# Binder mutations on the helical face of an ArsR-family regulator

The binder covered a patch of helices and loops on a bacterial ArsR-family transcriptional regulator, where hydrophobic side chains lay beside positively charged lysines and arginines. All structures and outcomes here were computational predictions, with no experimental check.

Target sequence: MHPNIEAKAKVFKALGHPSRLAIVEALCDGELCVCDIVPVVGRDISTVSKHLSLLKEAGILQHSKRGTNVYYRLAMDCVPGFLSCLENFLGKRFEEQARAYASNSIKKM

Starting binder sequence: DPEISDDFYEMLVAFTEESAESADDMTPKEKKISRRLVEAMAEFVNRNSKSPEKRARMQRLADAALRALS

The 70-residue minibinder met this surface with helix 1, helix 2 and the loop between them. Each variant was made from the baseline, the best design up to that point, and compared with it. Mutations always refer to the binder.

## 1. F15→I and E18→V

With F15→I and E18→V in helix 1, predicted affinity fell sharply. Binder F15 had rested against target L15, G16 and L21, while E18 had formed salt bridges with target K13 and R20. Valine cannot pair with those charges, and isoleucine lacks the broad aromatic ring. The variant had no reliable placement on the target, and either loss could have been responsible.

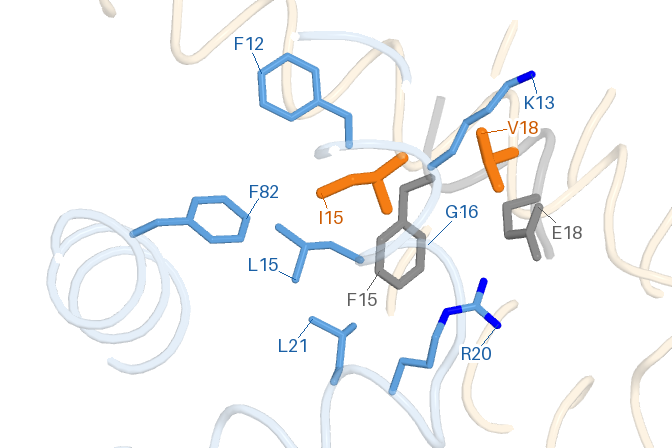
E18→V and F15→I near target K13, L15, G16, R20 and L21, with old side chains in gray, new ones in orange and target residues in blue. In every panel, a dashed line is a polar contact in that particular model; the discussion ignores those that don't recur across predictions.

## 2. M11→Y, E18→D and F44→I

Combining M11→Y and E18→D in helix 1 with F44→I in helix 2 made the modelled interaction much weaker, leaving the binder's position uncertain. Binder M11 had lain against target F12, and F44 against target F89. Aspartate kept the negative charge but may have been too short to reach target K13 and R20, although the accompanying mutations could also explain the result.

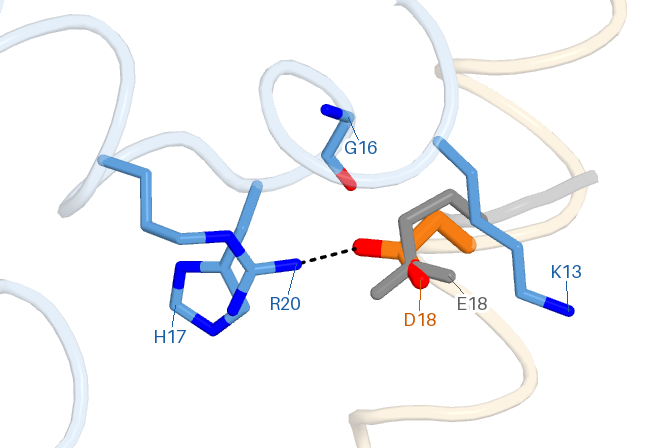
E18→D beside target K13, G16, H17 and R20.

## 3. M11→W, S19→T and A40→W

The variant carrying M11→W and S19→T in helix 1 and A40→W in helix 2 was predicted to bind worse. Binder W11 touched target K8 as well as F12, and T19 kept the hydrogen bond to the target G16 backbone. W40 leaned on target R93 and F94, where alanine had only grazed the surface. However, binder D7 lost its salt bridge to target K8, which may have outweighed the added packing.

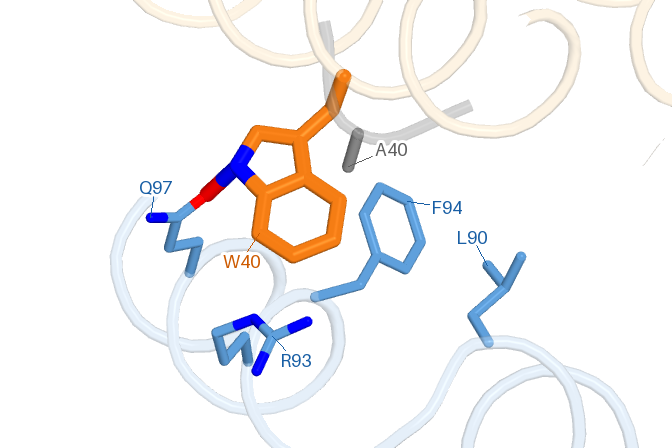
A40→W beside target L90, R93, F94 and Q97.

## 4. E18→R and F44→V

E18→R and F44→V together brought a steep fall in predicted affinity. No trustworthy complex emerged, but arginine would put a positive charge where glutamate had paired with target K13 and R20, inviting repulsion. Valine also offered less surface to target F89 than phenylalanine had.

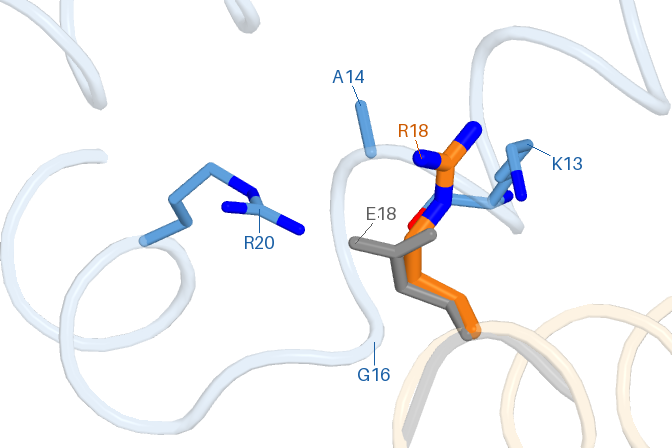
E18→R, overlaid on the baseline pose, near target K13, G16 and R20.

## 5. E18→Y and F44→V

Pairing E18→Y with F44→V also left the modelled interaction far weaker, with no settled binding position. Tyrosine is neutral, so charge reversal was not needed for such a drop. The missing acid opposite target K13 and R20, the smaller side chain opposite target F89, or both could account for it.

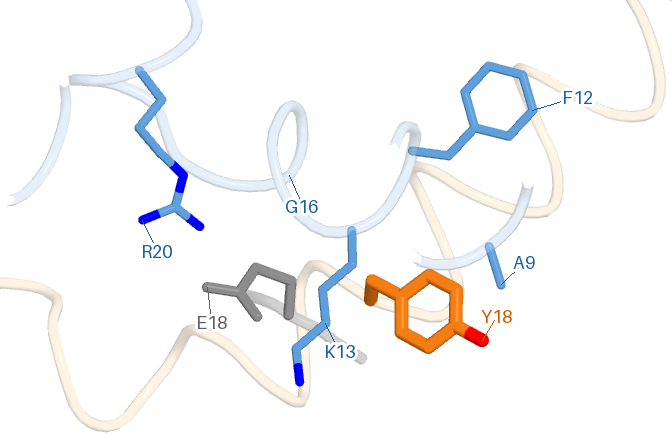
E18→Y near target F12, K13, G16 and R20.

## 6. F15→I and E18→K

With F15→I and E18→K, the design was predicted to bind much worse. Lysine would face the like charges of target K13 and R20, and branched isoleucine might fit poorly where the ring had covered target L15, G16 and L21. These remained inferences, since the complex could not be modelled with confidence.

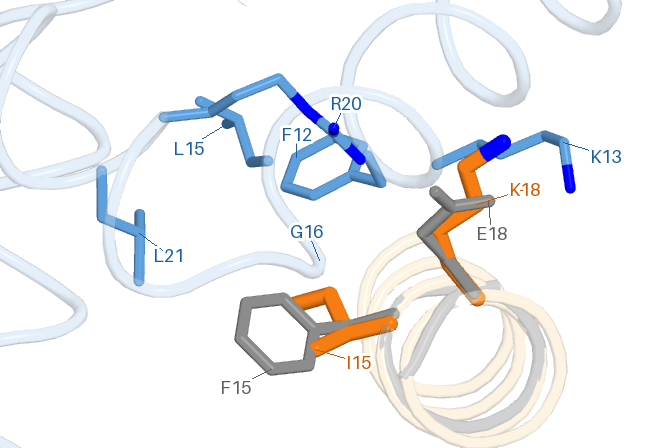
F15→I and E18→K, overlaid on the baseline pose, near target K13, L15, G16, R20 and L21.

## 7. S19→Q and L37→W

S19→Q in helix 1 and L37→W in helix 2 raised predicted affinity sharply. Leucine had scarcely reached target L21 and L90, whereas tryptophan packed against both, along with target L86 and E87. Its large ring plausibly filled an underused hydrophobic patch. Binder Q19 lay against target G16, and their backbones shared a hydrogen bond.

Elsewhere, binder F15 gained contact with target F12, M26 and E30 reached target P18, and E30 left target H17. The mutations were not tested separately, and both entered the new baseline.

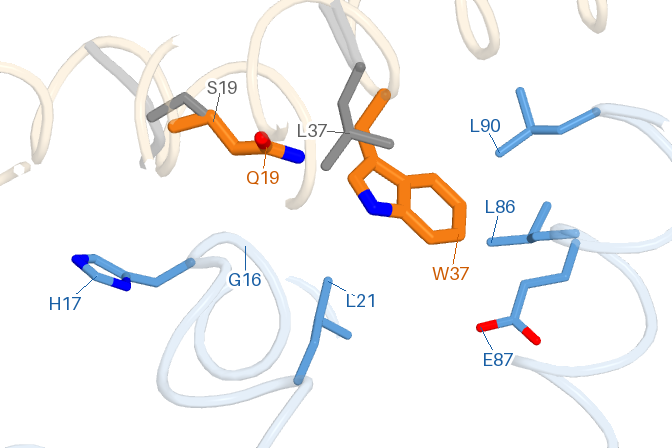
L37→W and S19→Q among target G16, L21, L86, E87 and L90.

## 8. I33→E and F44→Y

The modelled interaction weakened with I33→E and F44→Y, both in helix 2. The new residues still met target P18 and F89, respectively, and binder A40 gained contact with target F89, so the contacts did not explain the decline. Placing more polar groups against nonpolar rings may have carried a cost.

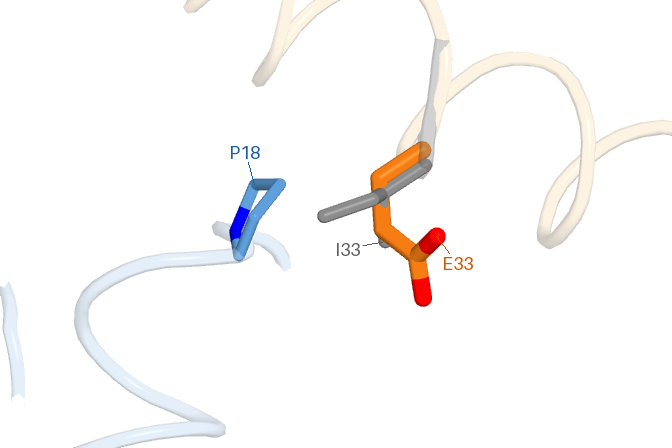
I33→E beside target P18.

## 9. F8→L and M11→A

After F8→L and M11→A in helix 1, predicted affinity dropped a long way. Binder F8 had packed against target F12, but leucine made no lasting contact. Alanine at position 11 still touched target F12 but no longer reached target K8. Shrinking both side chains probably left the F12 ring poorly covered.

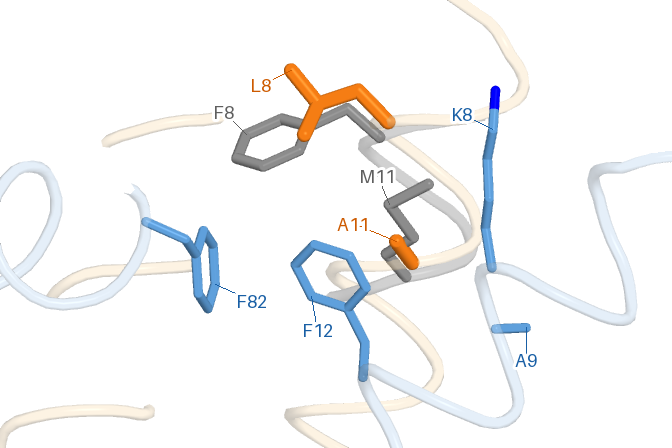
M11→A and F8→L near target K8, A9, F12 and F82.

## 10. F8→V and E18→F

The F8→V and E18→F variant was predicted to bind far worse and found no dependable pose. Valine removed the ring that had met target F12, and phenylalanine could not replace the salt bridges to target K13 and R20. Hydrophobic and electrostatic interactions were probably lost together.

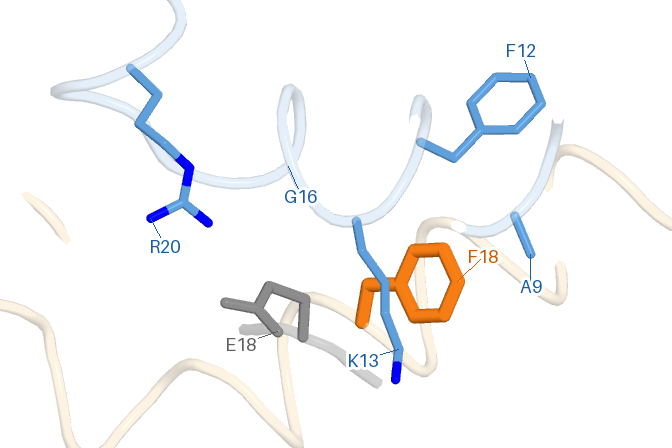
E18→F near target F12, K13, G16 and R20.

## 11. A14→T and F15→M

A14→T and F15→M, neighbours in helix 1, weakened the modelled interaction greatly. Threonine added target F12 to the K13 contact that alanine had made. Methionine kept target L15 and G16 but exchanged F12 for L21.

The binder shifted, with M11 trading target K8 for F82 and S34 reaching target P18. Binder E18, although unchanged, lost its salt bridges to target K13 and R20, suggesting that nearby packing helped hold that glutamate in place.

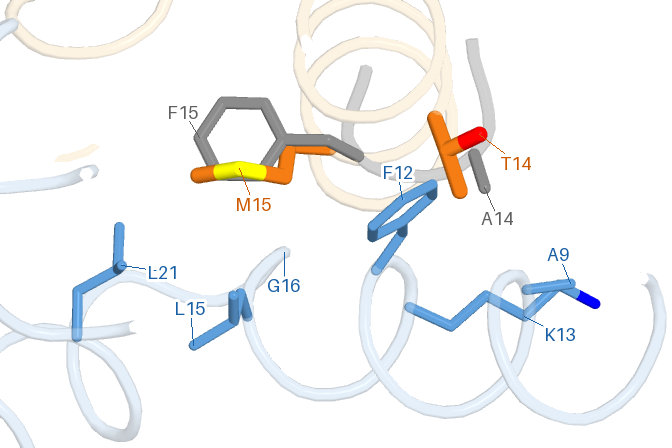
F15→M and A14→T near target F12, K13, L15, G16 and L21.

## 12. R36→I, A40→G and R47→L

With R36→I, A40→G and R47→L along helix 2, the modelled interaction got stronger. The arginines had made little or no contact, whereas I36 packed on target F94 and L47 on target F89. Glycine gave up alanine's packing on target L90 and only brushed the surface, while binder S34 gained contact with target P18.

Nonpolar side chains probably suited the target's phenylalanines better than arginines did, though no mutation was isolated. All three joined the baseline.

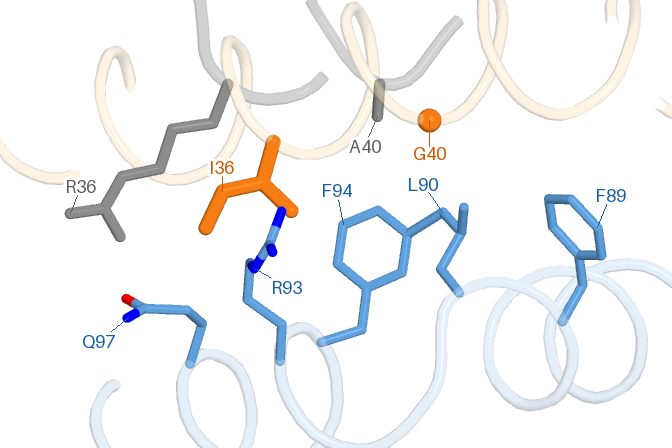
R36→I and A40→G near target F89, L90, R93 and F94.

## 13. E30→K, F44→M and N48→V

Predicted affinity fell steeply when helix 2 carried E30→K, F44→M and N48→V, and the binder could not be placed reliably. Binder E30 had touched target P18, hydrogen-bonded to target S19 and formed a salt bridge with target R43, which lysine would tend to repel. Methionine also removed the ring facing target F89, while N48 had had no steady contact to lose.

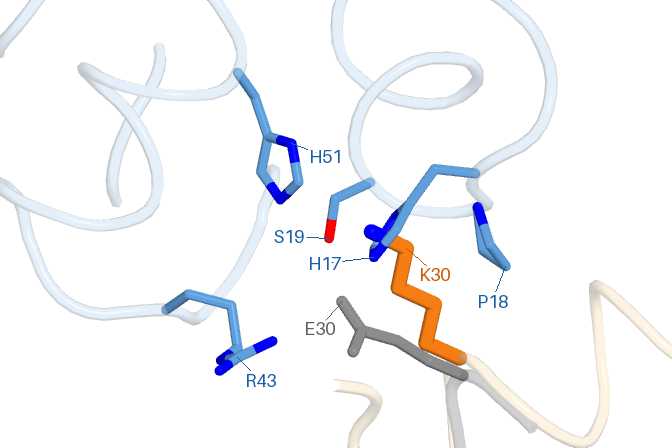
E30→K, overlaid on the baseline pose, near target H17, P18, S19 and R43.

## 14. E10→K and E18→L

E10→K and E18→L in helix 1 gave a much weaker modelled interaction and no convincing complex. Binder E10 had only packed against target I5, whereas E18 had paired with target K13 and R20, which leucine cannot do. The pair also made the helix more positive opposite an already basic surface.

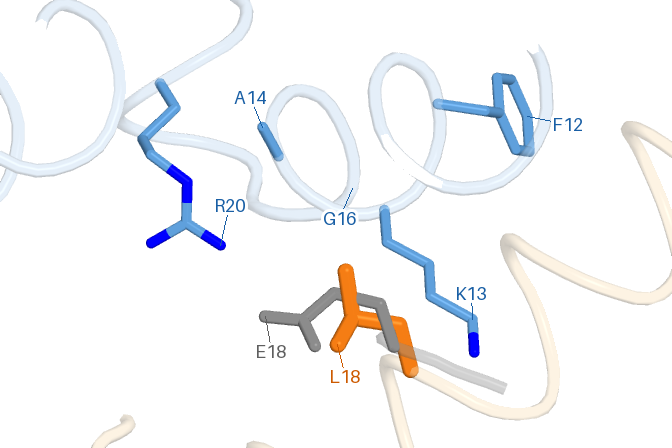
E18→L near target F12, K13, G16 and R20.

## 15. E10→Q and E30→K

With E10→Q and E30→K, the binder was predicted to bind far worse, and its pose was unresolved. Glutamine was a mild, similarly sized replacement beside target I5. The charge reversal opposite target R43, shared with variant 13, seemed the likelier cause, although it was never tested alone.

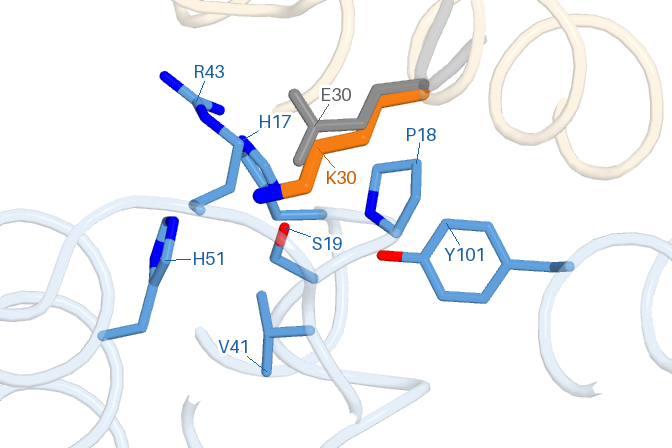
E30→K, overlaid on the baseline pose, near target P18, S19, R43 and H51.

## 16. E18→Y and L47→W

Introducing E18→Y in helix 1 and L47→W in helix 2 lowered predicted affinity greatly, leaving no credible pose. As in variant 5, tyrosine removed the charge that had paired with target K13 and R20. Whether tryptophan could fit where leucine had met target F89 remained unclear.

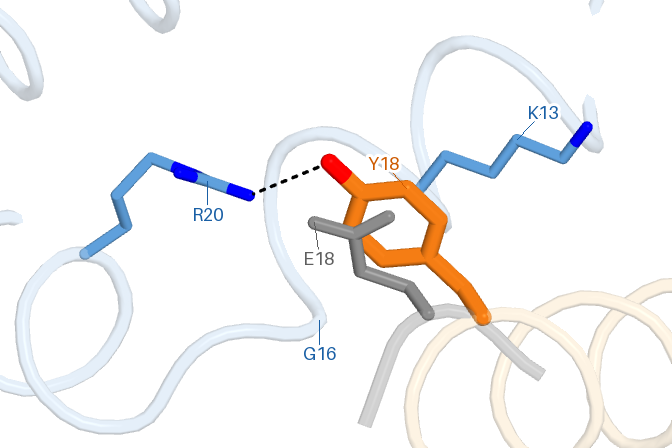
E18→Y beside target K13, G16 and R20.

## 17. M11→P and E21→Y

The modelled interaction became far weaker with M11→P and E21→Y in helix 1. Proline kept contact with target K8 and F12 and added A9, but tyrosine lost glutamate's salt bridge to target K13. Binder E18 also parted from that lysine, Q19 lost its backbone hydrogen bond to target G16, and E43 left target F89. Proline lacks the amide hydrogen that a helix uses, so distortion may have contributed to these wider losses.

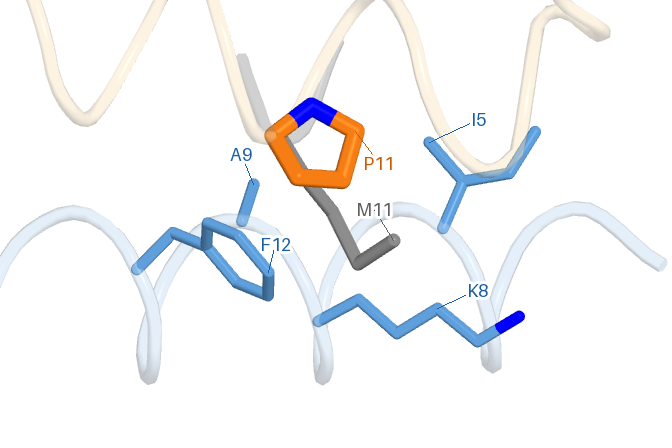
M11→P near target I5, K8, A9 and F12.

## 18. A14→Q, I36→F and F44→W

A14→Q in helix 1, with I36→F and F44→W in helix 2, produced a large fall in predicted affinity. Binder A14 had sat against target A9 and K13, I36 against target F94, and F44 against target F89. Every replacement was larger, so crowding was plausible, but no reliable structure showed where.

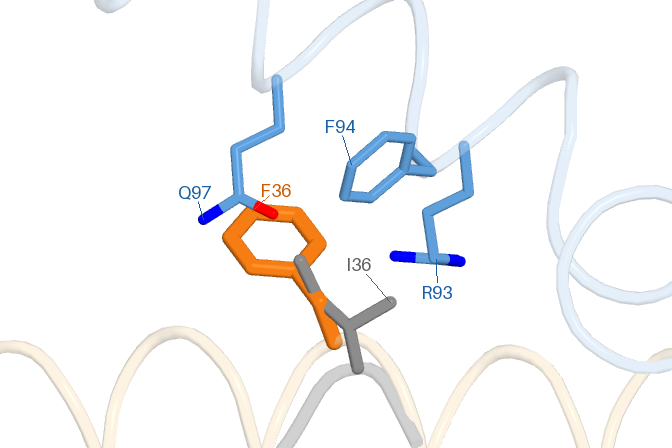
I36→F near target R93, F94 and Q97.

## The best design and what the target wants

Variant 12 was the best overall, carrying S19→Q, R36→I, L37→W, A40→G and R47→L. It was predicted to bind far better than the starting design, and its interface was modelled with confidence.

Final binder sequence: DPEISDDFYEMLVAFTEEQAESADDMTPKEKKISRIWVEGMAEFVNLNSKSPEKRARMQRLADAALRALS

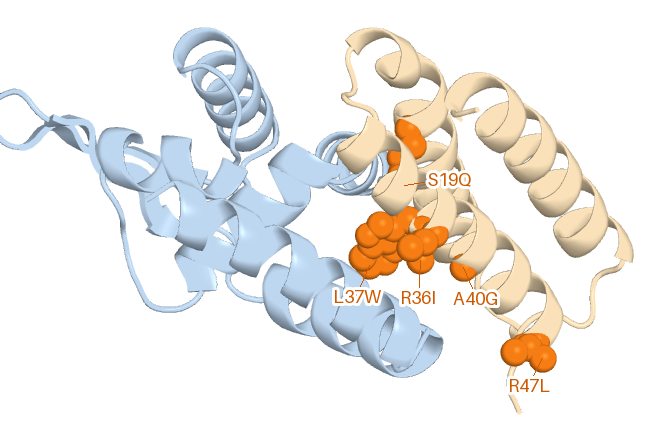
The whole final complex, with the target in pale blue, the binder in pale orange and side chains that differ from the start as orange spheres.

The predictions favored acids opposite the target's basic residues: binder E18 for target K13 and R20, and E30 for target R43, supported by D7 and E21 for target K8 and K13. Every variant that replaced E18 or E30 was predicted to bind far worse, though each also carried other mutations.

They also favored well-fitted hydrophobic side chains. On helix 1, binder F8, M11 and F15 covered target F12, with a small A14 alongside and Q19 against the target G16 loop. On helix 2, a large aromatic at position 37 reached target L21, L86 and L90, while I33 met target P18, I36 met target F94, and F44 and L47 met target F89.

Because mutations always came in groups, the cautions apply most firmly to the combinations tried. The predictions argued against removing or reversing the key acids, shrinking the side chains around target F12, putting proline in helix 1, adding polarity against target P18 and F89, and enlarging residues that already packed closely.